Our starting design was an 87-residue minibinder, two helices joined by a loop, modelled against the large ribosomal subunit protein uL10 from Bacillota.

The target sequence: MSAESIKLKEQQVAEYAEKFGKAKSVVLVDYRGLTVAEDTAMRNEMRKAGVEYKVVKNRLMARAFAAAGIPGFDVIEGPTAVAVSYDDAVAPSKIVVDTVKKTNDKIAVKGGVVEGKVMDANGIKTVATIPAKPVLVAQLLGMLQSPLRGLAVALSEIAKKKEA

The starting binder: GEEELEEEKMELKMAMRMLRIKKKEDKRLKKAAKKAFKKLGGDEEVEEVREEFFKQLGLQLIIIDILLTILERELAKVEEAIEEANN

A model of the two together, with the target as the first chain:
Amino acid sequence: MSAESIKLKEQQVAEYAEKFGKAKSVVLVDYRGLTVAEDTAMRNEMRKAGVEYKVVKNRLMARAFAAAGIPGFDVIEGPTAVAVSYDDAVAPSKIVVDTVKKTNDKIAVKGGVVEGKVMDANGIKTVATIPAKPVLVAQLLGMLQSPLRGLAVALSEIAKKKEA
Amino acid sequence: GEEELEEEKMELKMAMRMLRIKKKEDKRLKKAAKKAFKKLGGDEEVEEVREEFFKQLGLQLIIIDILLTILERELAKVEEAIEEANN
């Protein structure tokens, strides 16, 4: 690899590191399952929402995340696209998760970063459910609390069995 | 108008208060759960429940922080708009 080629790759890493540091949200997507029509539809939704969507080489992306100080993306497997928004923390997650649902899981979320918080696929799925209206936040938190309460009850029953 | 902006401001403040209360509740639950799991010991059945519980609780705390960041930004925009309407 020539010295000029190494410099070009370093410039690309620096460019994406700046993008990832400035972004309100970044979502990583395994995009391979979509038909041309489905891919075009998703890209149109991304454009309407001002979301930048690009296929990026995994090693370049991993280096860019590391350079931006964002942990957890040292190993990324398989062809990956990145959806980036600088002004909407929810839109990339919403569009990708909606596409996963509409296409019966032809694509998959690999994880992401939202408002500086590193998230796995389940986290991105939860971000996609954030309501547009603030008054509905209580509904979201109530739905998230039900699994925790169920687990707390299970724990309590285990404790009772061990004491008996 | 300004009346609509004041209503939006109130809605944002109420949502943020609700999130802060939930954050406090989750932190108390985290403490209580740590104590309960310590009492039960470390057998495999307990460890599986423990792992899933703290995974779900951690996710909820992260989501609350994200929402607070988003709503704080929106509140600042609404407050600025109210000041401009009053000029």

Both binder helices lay along a largely hydrophobic helical stretch of the target, running from Pro134 through Leu148 and Leu155 to Lys162. The later part of the binder's second helix also reached a neighbouring patch, around target residues Glu115, Lys117, Thr126 and Ile130. All the structures and effects I'll describe were computed, and none was measured by experiment. Each variant was made from, and compared with, the best design so far, which I'll call the template.

In this binder, E52F did not appreciably alter predicted binding. Glu52 had rested against the target's Leu151, but the phenylalanine found no steady partner. Elsewhere, the binder's Asp65 gained a salt bridge to target Lys117, while the first helix lost contact with target Pro134 and Ala138. The gains and losses may have cancelled, and the template stayed as it was.

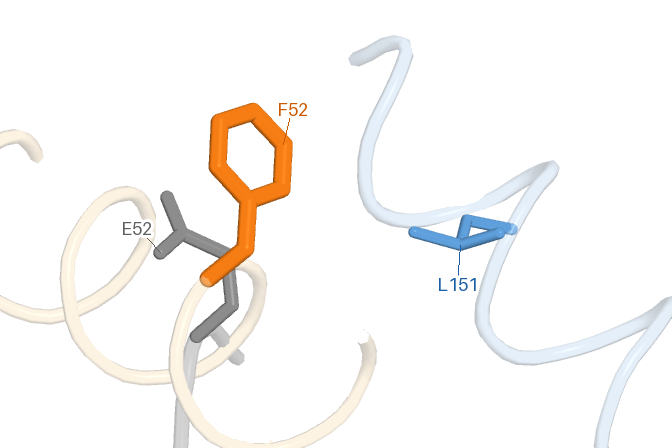
E52F is shown beside target Leu151, with the old side chain gray, the new one orange and the target blue, as in all the close-ups. These views use one predicted model apiece and draw its polar contacts as dashes; a bond that most other predictions lack is treated as absent in the text.

Taken alone, the D43N variant was predicted to bind about as tightly as the template, and it was not kept. Asp43, in the binder's loop, had formed a salt bridge with target Lys162, whereas the neutral asparagine made no lasting contact. The first helix again let go of target Pro134 and Ala138. I infer that this bridge contributed little.

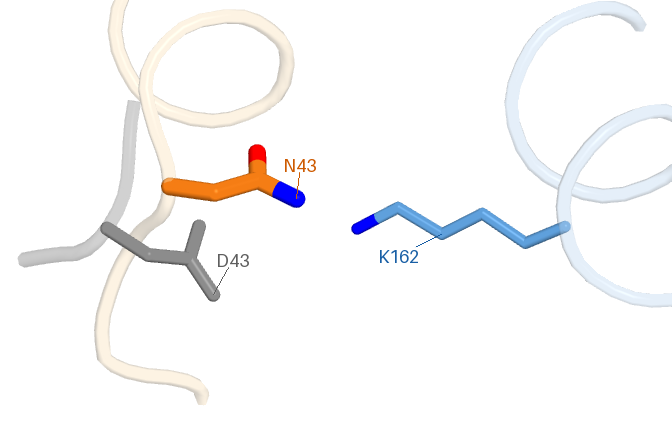
D43N is shown with target Lys162, the old binder laid onto the new pose.

Next came R73F, and the result was a looser predicted binder than the template. Arg73 had sat near a like charge, the target's Lys24, but it had also formed a salt bridge with target Glu115. With phenylalanine, the binder could not be placed reliably. Losing the bridge probably cost more than relieving the repulsion returned.

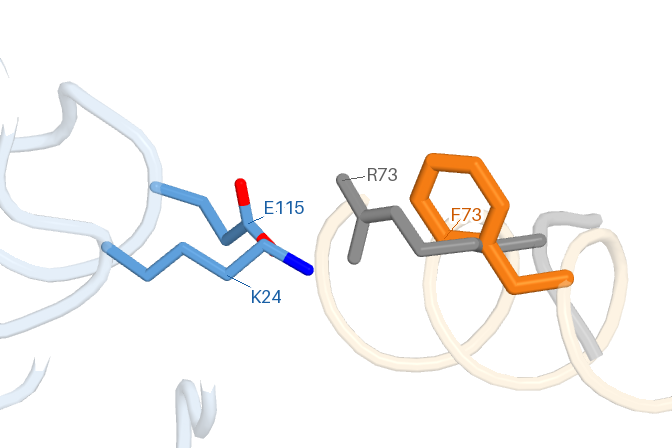
R73F is shown with target Lys24 and Glu115.

I'd call A15M a loser for predicted binding. Ala15, on the binder's first helix, had fitted against the ring of target Pro134. Methionine may have been too long for that close approach, although the variant's modelled position was too uncertain to show it.

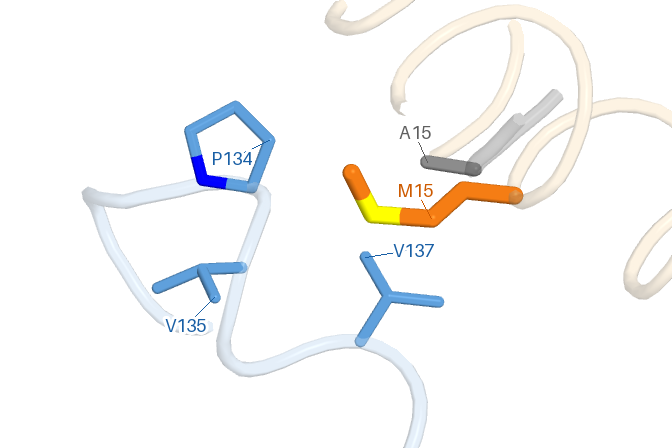
A15M is shown with target Pro134, Val135 and Val137.

In this binder, L67N reduced predicted binding. Leu67 had nestled against the target's Ile130 and Leu140, and the asparagine variant gave no trustworthy arrangement. Those hydrocarbon side chains offer an amide no hydrogen bonds, so burying one there was likely costly.

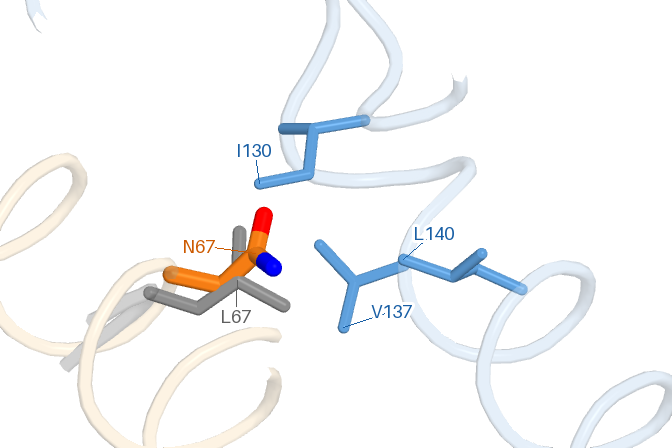
L67N is shown with target Ile130, Val137 and Leu140, the variant laid onto the earlier design's pose.

On its own, the I63Q variant was expected to bind less tightly than the template. Ile63 had leaned on the target's Thr126, and with glutamine the binder's placement became uncertain. A flexible, polar side chain was presumably a poor substitute for a compact, hydrophobic one.

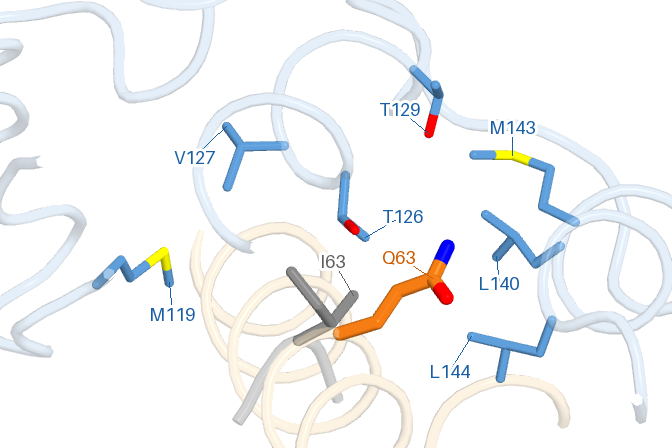
I63Q is shown among target residues including Thr126, Val127, Leu140 and Leu144.

The next change was I63L, which gave a looser predicted binder than the template. Leucine has the same size and much the same hydrophobicity as the isoleucine that had met target Thr126, yet no dependable complex emerged. That suggested shape mattered here too, since isoleucine branches one carbon closer to the backbone.

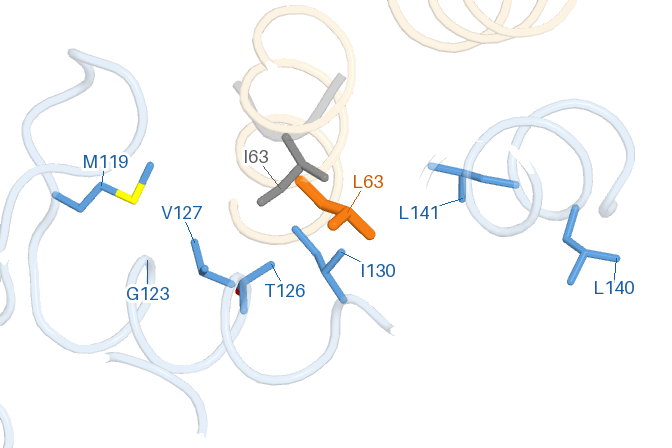
I63L is shown among target residues including Gly123, Thr126, Val127 and Ile130.

I'd call L71Q a winner for predicted binding. Leu71 had pressed against the target's Pro134, whereas glutamine only grazed Pro134 and nearby Val137. The binder's Lys77 also came close to target Lys24, hardly an attractive pairing. A polar residue may have suited this edge of the interface, but the contacts did not explain the gain. L71Q was carried forward into the template.

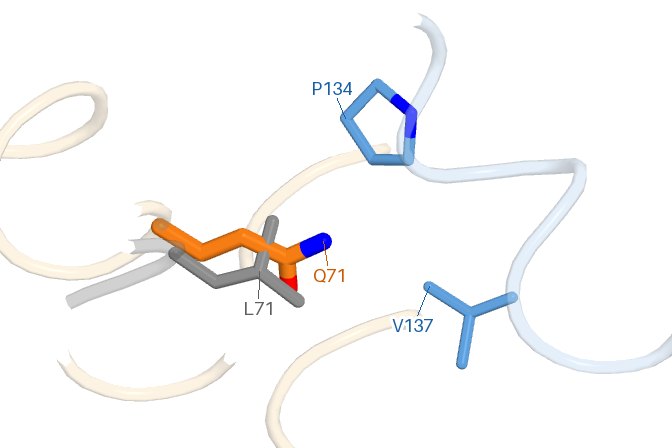
L71Q is shown with target Pro134 and Val137.

In this updated binder, R73Y reduced predicted binding. The arginine's salt bridge to target Glu115 was no longer possible, and the model could not settle on where the binder sat. Tyrosine's hydroxyl carries no positive charge, so this result, like that for phenylalanine, pointed to the value of the charge pair.

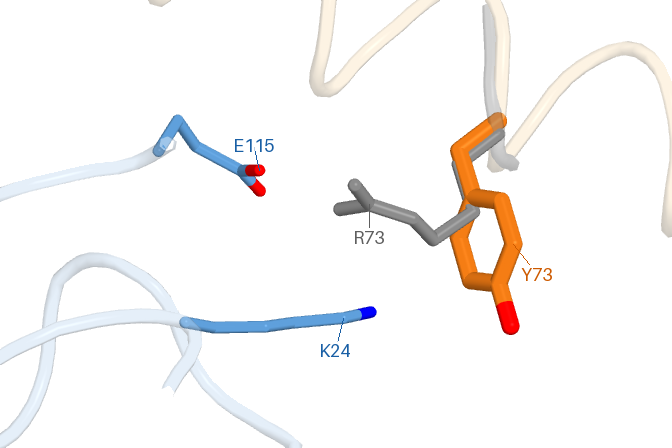
R73Y is shown with target Lys24 and Glu115.

Taken alone, the V49T variant was computed to bind less tightly than the template. In that template, Val49 had touched the target's Leu155, but the variant's contacts could not be read with confidence. Threonine keeps valine's shape and swaps a methyl for a hydroxyl, so the likely problem was polarity against a hydrophobic surface.

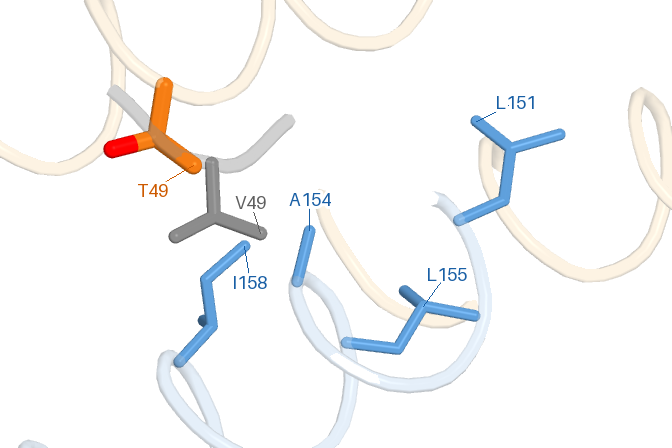
V49T is shown with target Leu151, Ala154, Leu155 and Ile158.

Then it was the turn of D65M, and the resulting binder was predicted to be looser than the template. Asp65 had formed a salt bridge with target Lys117, which neutral methionine could not replace, and the variant had no well-defined placement. This bridge seemed to matter more than the one from the binder's loop.

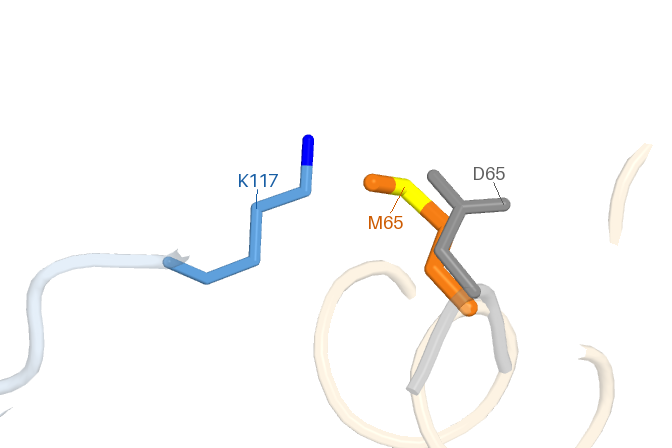
D65M is shown with target Lys117.

I'd call I63L, now on the template carrying L71Q, a loser for predicted binding. Where isoleucine had contacted target Thr126, leucine reached Val127, Ile130 and Leu144 as well, and the binder's Gln60 picked up target Leu148. These contacts did not account for the decline. Touching more residues need not mean fitting them better.

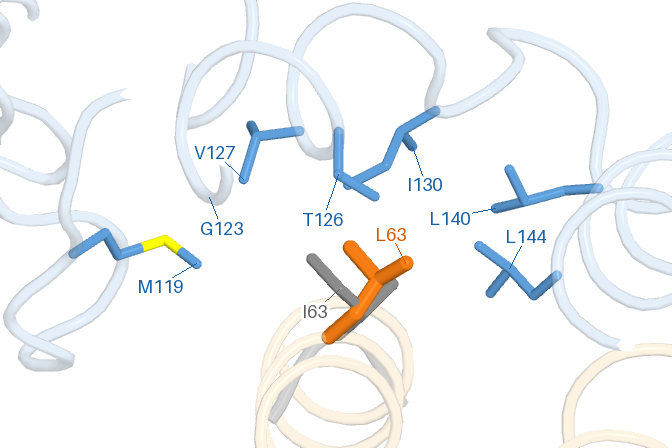
I63L is shown among target residues including Thr126, Val127, Ile130 and Leu144.

In this binder, Q60V boosted predicted binding. Both glutamine and valine lay against the target's Leu144, so the partner stayed while the chemistry facing it changed. Valine plausibly matched that leucine better and avoided the cost of stripping water from an amide. The binder's Glu11 also gained a contact with target Val135. Q60V joined L71Q in the template.

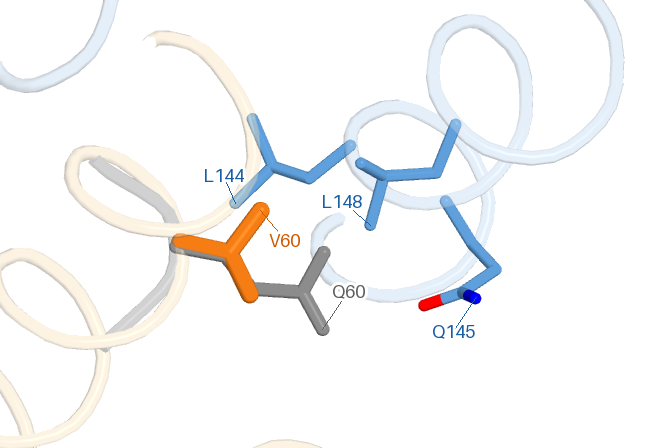
Q60V is shown with target Leu144, Gln145 and Leu148.

By itself, the V46F variant was expected to bind less tightly than the template. Val46 had only brushed the target's Ile158 and Lys162, while phenylalanine reached its Leu155. But the binder's Glu11, Glu45 and Gln56 lost their respective contacts with target Val135, Ile158 and Pro147. Making room for the ring may have shifted the binder along the wider interface.

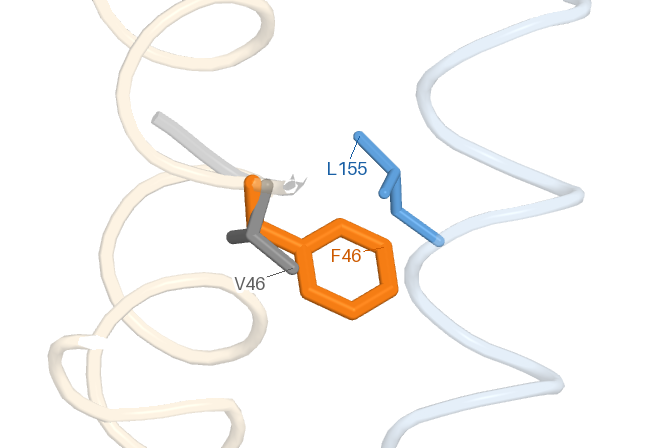
V46F is shown with target Leu155, the old binder laid onto the new pose.

Next came L57W, and the result was a far looser predicted binder than the template. Leucine and tryptophan both met the target's Leu148, so the contacts alone gave no reason for so large a drop. My inference is that the bulky indole fitted poorly where the helices ran close together.

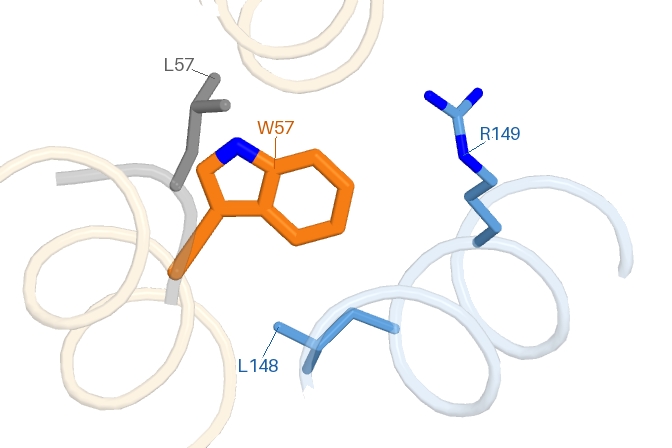
L57W is shown with target Leu148 and Arg149.

I'd call I63L, this time with Q60V also in place, a heavy loser for predicted binding. Leucine kept isoleucine's contacts with target Thr126 and Leu144 and added Ile130 and Leu140. Meanwhile, the binder's Gln56 traded target Pro147 and Leu148 for Leu151, and its Glu11 left target Val135. The different branching may have disturbed how the helix was seated. Leucine had now fared worse than isoleucine here in three backgrounds.

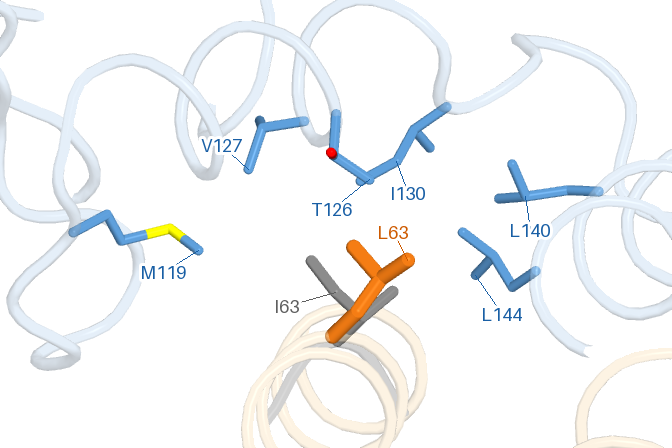
I63L is shown among target residues including Thr126, Ile130, Leu140 and Leu144.

In this binder, L67I greatly boosted predicted binding. Leu67 had contacted the target's Ile130, and isoleucine held on to it while also reaching target Val137, although the binder's Glu11 lost target Val135. Together with the asparagine result, this suggested a site that preferred a hydrophobic side chain of a particular shape. L67I was carried forward with L71Q and Q60V.

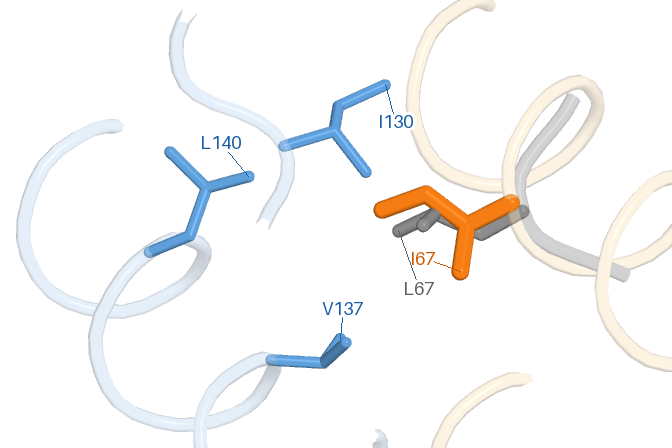
L67I is shown with target Ile130, Val137 and Leu140.

Taken alone, the I70R variant was predicted to bind far less tightly than the template, and it was not kept. Ile70 had rested on the target's Ala89, whereas arginine lay against its Val90. The binder's Ile66 lost target Lys117, although its Ile62 and Ile63 gained target Met119 and Ile130, respectively. A long, charged side chain was probably ill suited to that small nonpolar contact.

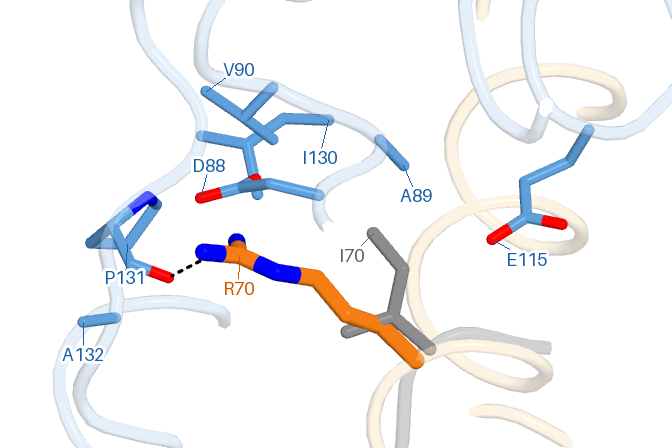
I70R is shown among target residues including Asp88, Ala89, Val90 and Glu115.

The best design overall was therefore Q60V+L67I+L71Q, which had a confidently modelled interface and far better predicted binding than the starting design.

Its sequence: GEEELEEEKMELKMAMRMLRIKKKEDKRLKKAAKKAFKKLGGDEEVEEVREEFFKQLGLVLIIIDIILTIQERELAKVEEAIEEANN

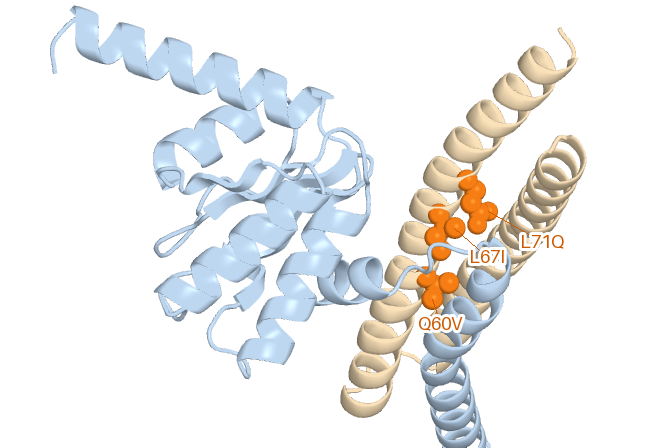
The whole final complex is shown with the target pale blue, the binder pale orange and the side chains that differ from the start as orange spheres.

So what did this target want from a binder? The predictions favored a row of modestly sized hydrophobic side chains on the binder's second helix: Val49 near target Leu151 and Leu155, Leu57 on target Leu148, Val60 on target Leu144, Ile63 on target Thr126 and Leu144, Ile67 against target Ile130 and Val137, and Ile70 on target Ala89. Shape appeared to count, with isoleucine preferred over leucine at both 63 and 67. Around that row, they favored the binder's Asp65 paired with target Lys117 and its Arg73 paired with target Glu115, along with a small alanine at 15 and a polar glutamine at 71, both near target Pro134. Binder positions 43 and 52 each tolerated the one change tried.

What the predictions advised against was a polar residue at binder positions 49, 63 or 67, extra bulk at 15, 46 or 57, arginine at 70, and giving up the charge at 65 or 73. They favored side chains that matched the target's surface in shape and chemistry over those that simply touched more of it.